The target is mouse interleukin-36 beta, a cytokine of the interleukin-1 family. The site is a patch of loops and neighbouring strands that mixes exposed hydrophobic side chains with polar and charged ones.

Target sequence: SSQSPRNYRVHDSQQMVWVLTGNTLTAVPASNNVKPVILSLIACRDTEFQDVKKGNLVFLGIKNRNLCFCCVEMEGKPTLQLKEVDIMNLYKERKAQKAFLFYHGIEGSTSVFQSVLYPGWFIATSSIERQTIILTHQRGKLVNTNFYIESEK

Starting minibinder, 87 residues in three helices: MSRDEERERERRREAERIALRAEELASEFEDADDDDKPALARKVRQTIRELEKLIARIRANPNASRRLLRAAEKVLRYLEELLREAQ

The two are predicted to dock like this:
Amino acid sequence: SSQSPRNYRVHDSQQMVWVLTGNTLTAVPASNNVKPVILSLIACRDTEFQDVKKGNLVFLGIKNRNLCFCCVEMEGKPTLQLKEVDIMNLYKERKAQKAFLFYHGIEGSTSVFQSVLYPGWFIATSSIERQTIILTHQRGKLVNTNFYIESEK
Amino acid sequence: MSRDEERERERRREAERIALRAEELASEFEDADDDDKPALARKVRQTIRELEKLIARIRANPNASRRLLRAAEKVLRYLEELLREAQ
């Protein structure tokens, strides 16, 4: 293909990294015994939902896995899930699936990822370790929506 | 999984539930009329009491995580600040 996903190492201000156990993604302290996931990101070609003020429109997945971030409503609440799908299949669809789209914004030296389907809801880690990566509309001090990402070769 | 690991996992889940509730209460205060604030303050106090009970259980258990205790104490400070702003 003419486009391929960009790959990033990810951590937050508490030095938490993301690990995958089964289909569950959790934040844990970095250590030699932890194998962090690598975030895959590819820009969406469908212009319908572009909003330059919120950041680049992207699909997000886990490198070397057929898992992508998806926003769904569960029990009346926007919820982050990992869905089994090839990120390139999402990218190649003529009409992008809104539930798989995020705005990739920049705040200082950090990245933020806002759901396109649920405006105002961001990917976040809990301040409590070993908890699932979530969607939240609260950008307070008890959750972390700002991530340091670094290119993975 | 050992019983100690399962109890620690349960304590972490409880702490996270309380942290997320605290953030939800903060949002409710942001949007609240003055008439709604006393009811919200009561919810914050109830949440503080729940968290204080969890913290007490963590402190009484030598096997409980120090990292979890510090995280729970951070949530408590957040709730106490929210309560001060509500009054």
């Amino acid at each position: 293909s003419s486009q391929s996903p960009r790959n990033y190492r990810v951590h937050d201000s508490q030095q938490m990294v993301w690990v995958l156990t089964g289909n569950t993604l959790t934040a844990v302290p970095a250590s030699n015994n932890v194998k962090p996931v690598i975030l895959s990101l590819i820009a969406c070609r469908d212009t319908e939902f572009q909003d330059v003020k919120k950041g680049n429109l992207v699909f997000l997945g886990i490198k070397n896995r057929n898992l992508c971030f998806c926003c769904v409503e569960m029990e009346g609440k926007p919820t982050l899930q990992l869905k089994e799908v090839d990120i390139m299949n999402l990218y190649k669809e003529r009409k992008a699936q809104k539930a798989f789209l995020f705005y990739h914004g920049i705040e200082g030296s950090t990245s933020v990822f806002q759901s396109v389907l649920y405006p105002g809801w961001f990917i976040a880690t809990s301040s409590i370790e070993r908890q699932t990566i979530i969607l939240t509309h609260q950008r307070g001090k008890l959750v972390n929506t700002n991530f340091y990402i670094e290119s993975e070769k | 999984m050992s019983r100690d690991e399962e109890r620690e996992r349960e304590r972490r889940r409880e702490a996270e539930r309380i942290a997320l509730r605290a953030e939800e209460l903060a949002s409710e205060f942001e949007d609240a009329d003055d008439d709604d604030k006393p009811a919200l303050a009561r919810k914050v106090r109830q949440t503080i009491r729940e968290l204080e009970k969890l913290i007490a259980r963590i402190r009484a258990n030598p096997n409980a995580s120090r990292r979890l205790l510090r995280a729970a104490e951070k949530v408590l400070r957040y709730l106490e600040e929210l309560l001060r702003e509500a009054q």

All structures and binding effects here are predicted by computation, and none is measured. Each round mutates the incumbent, the best design so far. Mutations always name binder residues, and the partners they touch belong to the target.

Problem: Round 1 tries A19Q+L20F+V75L+Y78M. A19 in helix 1 and V75 and Y78 in helix 3 rest against target L142, while L20 grazes I134 and V143. What is the verdict?

Solution: Strongly detrimental to predicted binding, so the starting design stays. No reliable pose emerges. Changing three neighbours of target L142 at once may spoil the fit around it.

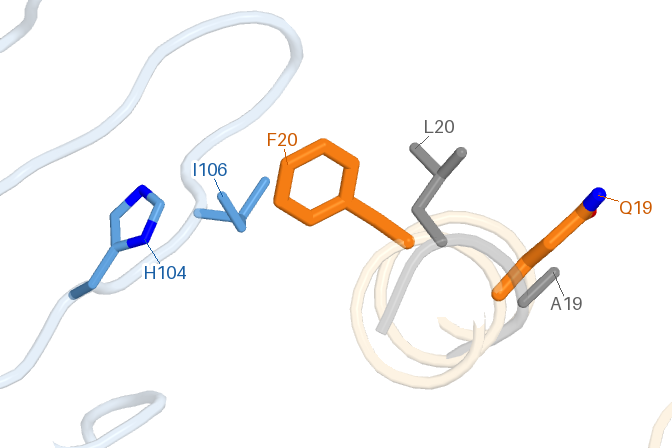
L20F and A19Q near target H104 and I106, with the incumbent overlaid on the new pose, old side chains gray, new ones orange and target residues blue. These views use one predicted model apiece and draw its polar contacts as dashes; the text follows the consensus of the predictions, so the two can differ.

Problem: Round 2 tries A19L+S27H+R67A+V75I. A19 and V75 touch target L142, and S27 in helix 1 brushes H137 and Q138. R67 in helix 3 lies against P29 and forms a salt bridge with E129. Would this variant improve on the incumbent?

Solution: No, it is a predicted setback. The pose shifts: L19 meets target I128, H27 hydrogen-bonds to Q138 and I75 keeps L142, but A67 hardly reaches E129 and binder R12 loses its packing. Losing the arginine's salt bridge plausibly outweighs the gains.

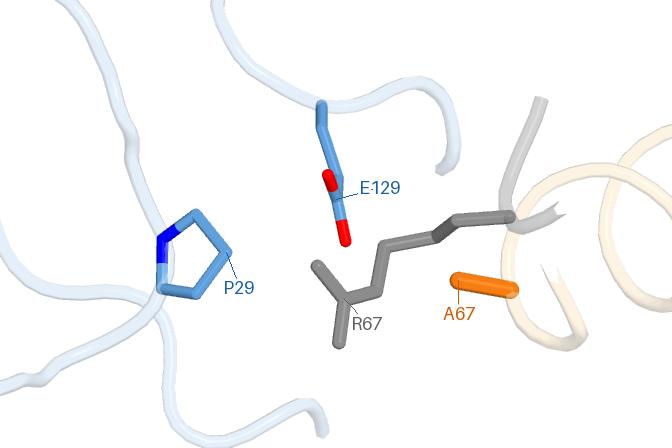
R67A beside target P29 and E129.

Problem: Round 3 tries R12T+R67S+L68W+V75I. R12 in helix 1 lies along target I128, E129 and R130. In helix 3, R67 pairs with E129, L68 touches I128 and V75 touches L142. Should this variant bind better or worse?

Solution: Far worse in the prediction, with no dependable placement. Both arginines near target E129 are gone, and tryptophan may crowd I128, though these effects cannot be separated.

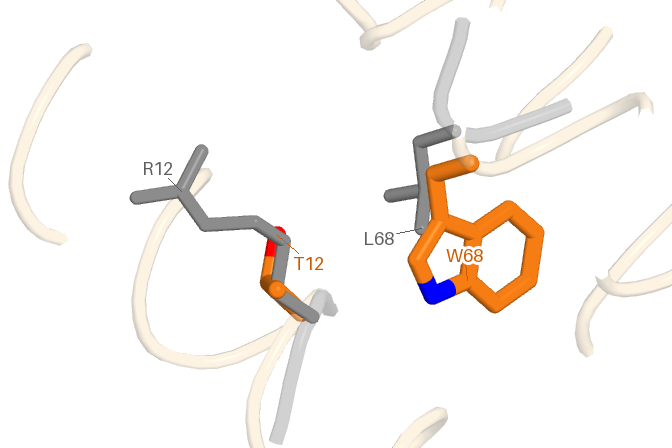
R12T and L68W, with the incumbent overlaid on the new pose.

Problem: Round 4 tries E16Q+T47A+Y78F. E16 in helix 1 contacts target S126, I128 and Q131, Y78 contacts L142, and T47 in helix 2 has no lasting partner. Do these mutations reduce predicted affinity?

Solution: No, computed affinity seems steady, and the incumbent stays. Q16 hydrogen-bonds to target S126, and F78 touches K141 and L142. Elsewhere, binder K74 gains a hydrogen bond to S127 while binder E23 loses one to the K141 backbone, so gains and losses may cancel.

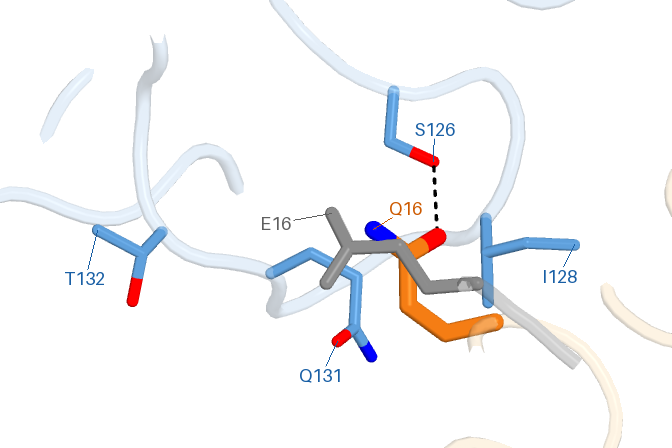
E16Q among target S126, I128, Q131 and T132.

Problem: Round 5 tries A15Y+E16T+A71L. A15 in helix 1 sits against target I128, E16 meets S126, I128 and Q131, and A71 in helix 3 skims S127 and I128. A help, a hindrance, or neither?

Solution: A large predicted hindrance, leaving no trustworthy pose. The two alanines may leave room for the target's I128 loop that larger side chains take away.

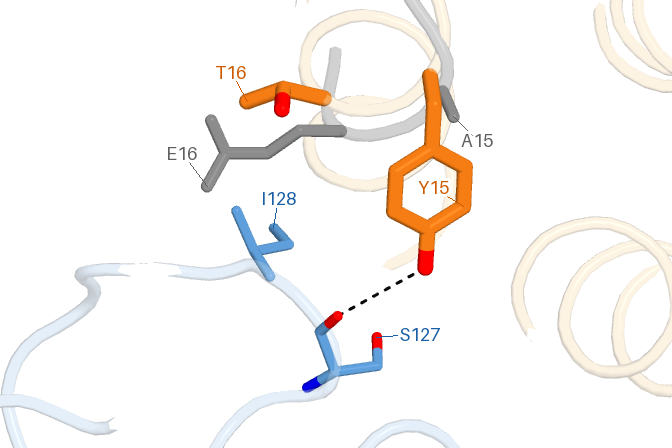
E16T and A15Y near target S127 and I128, with the incumbent overlaid.

Problem: Round 6 tries A19F+E23R+S27R+Y78F. A19 and Y78 touch target L142, and S27 grazes H137 and Q138. E23 in helix 1 contacts Q138, G140 and L142 and hydrogen-bonds to the backbone of K141 and L142. What is the verdict?

Solution: Strongly detrimental, as modelled. Without a credible pose, contacts cannot explain it. Phenylalanine at 19 may be too bulky, or arginine at 27 may repel target K141.

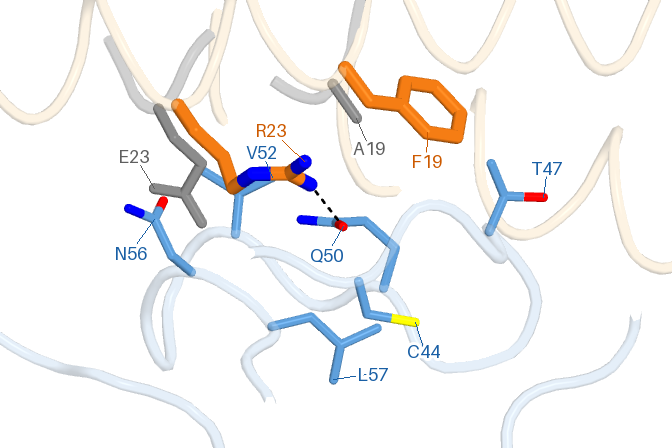
E23R and A19F near target C44, T47, Q50 and V52, with the incumbent overlaid.

Problem: Round 7 tries E16Q+E23R+S27D, all in helix 1. E16 lies against target S126, I128 and Q131, E23 bonds to the K141 and L142 backbone, and S27 brushes H137 and Q138. Would swapping to this variant be an improvement?

Solution: Yes, a predicted improvement, and it becomes the incumbent. R23 hydrogen-bonds to target T136, Q138 and the K141 backbone while lying against L142 and V143. D27 bonds to Q138, Q16 bonds to S126, and binder E30 gains a salt bridge with K141. This wider polar network probably helps, which suggests that E23R was not the main trouble in round 6.

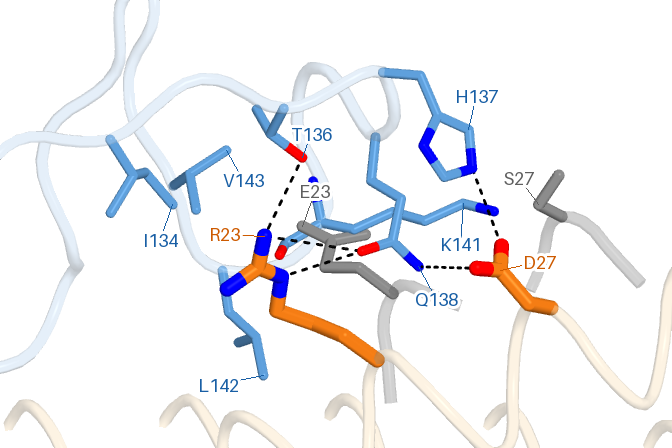
E23R and S27D among target T136, Q138, K141, L142 and V143.

Problem: Round 8 tries L51I+I58M+Y78F. L51 and I58 in helix 2 make no steady contact, and Y78 now touches target K141 and L142. Should binding be better or worse?

Solution: Better. Predicted binding improves, and all three mutations carry forward. F78 keeps the same partners, and I51 and M58 stay off the interface, so contacts do not explain the gain. Packing within the binder may contribute.

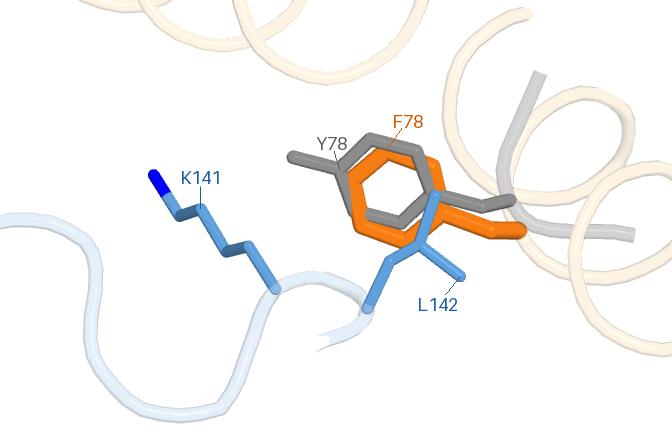
Y78F beside target K141 and L142.

Problem: Round 9 tries R12K+D27H+R67Y. R12 lies along target I128, E129 and R130, and D27 hydrogen-bonds to Q138. R67 touches P29, bonds to the Q14 backbone and pairs with E129. Does predicted affinity fall?

Solution: Yes, it seems to fall sharply, and the prediction settles on no reliable pose. Tyrosine cannot replace the salt bridge at 67, a likely cost, although the other two mutations may share the blame.

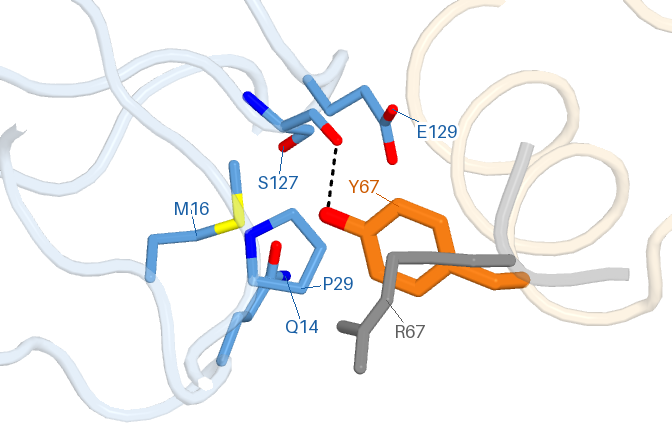
R67Y with target Q14, M16, P29, S127 and E129.

Problem: Round 10 tries S2A+A19L+L20E+A26S, all in helix 1. S2 and L20 have no steady partners, A19 now only grazes target I128 and L142, and A26 brushes K141. Help, hindrance, or neither?

Solution: A predicted help, and all four join the incumbent. L19 spans target I128 and L142, S26 hydrogen-bonds to K141, and binder R12 gains a salt bridge with E129. A2 and E20 make no lasting contact. Leucine plausibly fills a hydrophobic gap, but it also appears in the losing round 2, where R67 is removed, so context seems to matter.

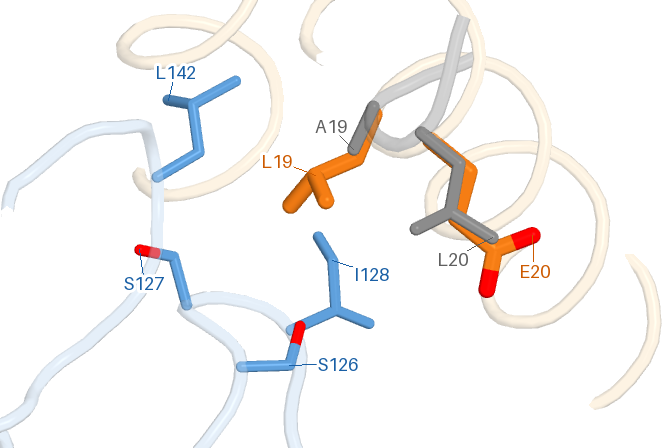
A19L and L20E near target S126, S127, I128 and L142.

Problem: Round 11 tries A15F+Q16R+D31N+R67E. A15 skims target I128, Q16 bonds to S126, and D31 in helix 1 has no steady partner. R67 engages Q14, M16, P29 and E129. What is the verdict?

Solution: Strongly detrimental to expected binding, with no convincing placement. Glutamate at 67 would face the like charge of target E129, and larger residues at 15 and 16 may crowd the I128 loop.

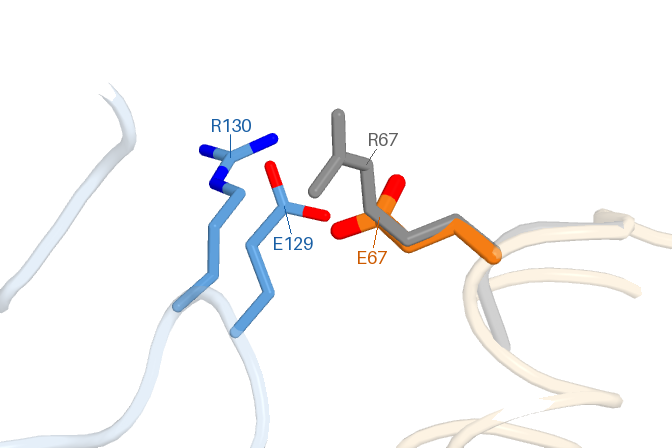
R67E near target E129 and R130, with the incumbent overlaid.

Problem: Round 12 tries L19K+R23W+F78I. L19 touches target I128 and L142, R23 bonds to T136, Q138 and the K141 backbone, and F78 rests on K141 and L142. Would this variant improve on the incumbent?

Solution: No, it is a major predicted setback without a dependable pose. Likely costs are a charge between two hydrophobic side chains, the loss of arginine's hydrogen bonds, and less cover for target L142.

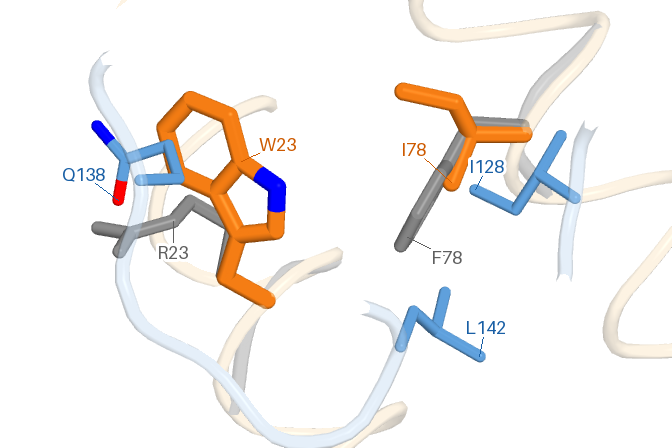
R23W and F78I near target I128, Q138 and L142, with the incumbent overlaid.

Problem: Round 13 tries R12D+L19V+D27H+R67I. R12 and R67 both pair with target E129, and L19 spans I128 and L142. D27 now bonds to H137 and Q138 and forms a salt bridge with K141. Should binding be better or worse?

Solution: Much worse. Modelled binding drops, and the placement is uncertain. Removing three salt bridges while putting an acid near target E129 is a plausible cause.

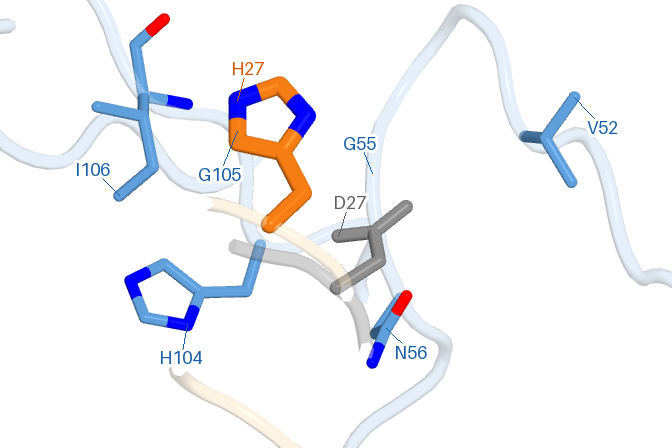
D27H near target V52, N56, H104 and I106, with the incumbent overlaid.

Problem: Round 14 tries S26D+D27H+V75I. S26 hydrogen-bonds to target K141, D27 engages H137, Q138 and K141, and V75 touches L142. Do these mutations reduce predicted affinity?

Solution: No, computed affinity seems about the same, and the incumbent stays. H27 only grazes target H137 and Q138, but D26 forms a salt bridge with K141, and I75 still touches L142. Moving the acid by one position may offset its loss at 27.

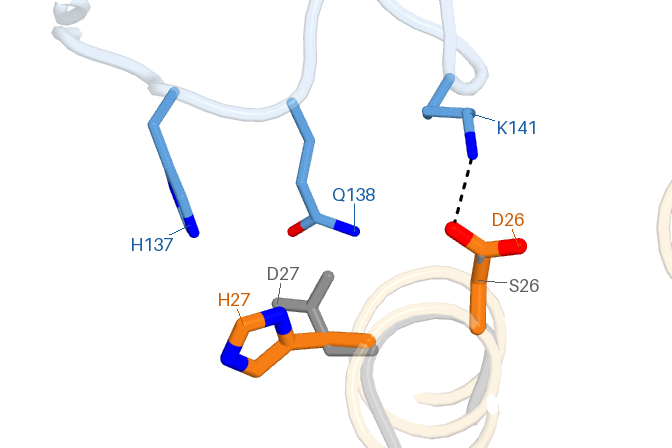
D27H and S26D beside target H137, Q138 and K141.

The best design overall comes from round 10 and is predicted to bind far better than the start. It combines E16Q+E23R+S27D, L51I+I58M+Y78F and S2A+A19L+L20E+A26S.

Final sequence: MARDEERERERRREAQRILERARELSDEFEDADDDDKPALARKVRQTIREIEKLIARMRANPNASRRLLRAAEKVLRFLEELLREAQ

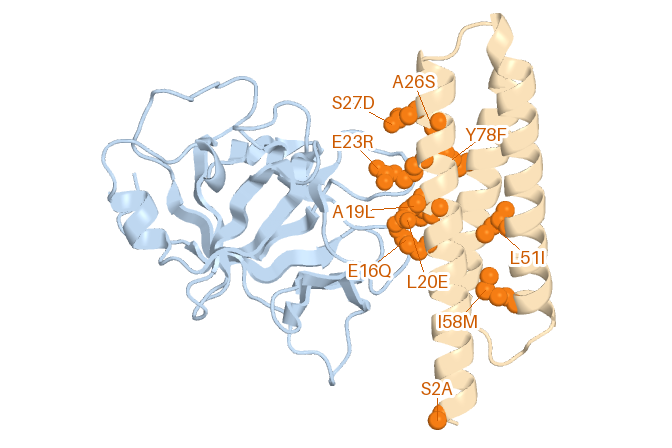
The final complex, with the target pale blue, the binder pale orange and side chains that differ from the start as orange spheres.

What does this target want? Every round changes several residues, so individual preferences are inferences. The predictions favor hydrophobic cover for target I128 and L142, supplied by binder L19, L68, V75 and F78, with isoleucine apparently tolerated at 75.

Around that centre, they favor matched polar partners. Binder R23 provides a long hydrogen-bond donor for target T136, Q138 and the K141 backbone, and binder Q16 offers an amide to S126. Binder S26, D27 and E30 give target K141 a hydroxyl and negative charges, while binder R12 and R67 give target E129 positive ones.

The predictions disfavor every variant that replaces R67, puts an aromatic ring at 15, or puts glutamine, lysine or phenylalanine at 19. They favor keeping 15 and 71 small, leucine at 19, arginines at 12, 23 and 67, and an acid within reach of target K141.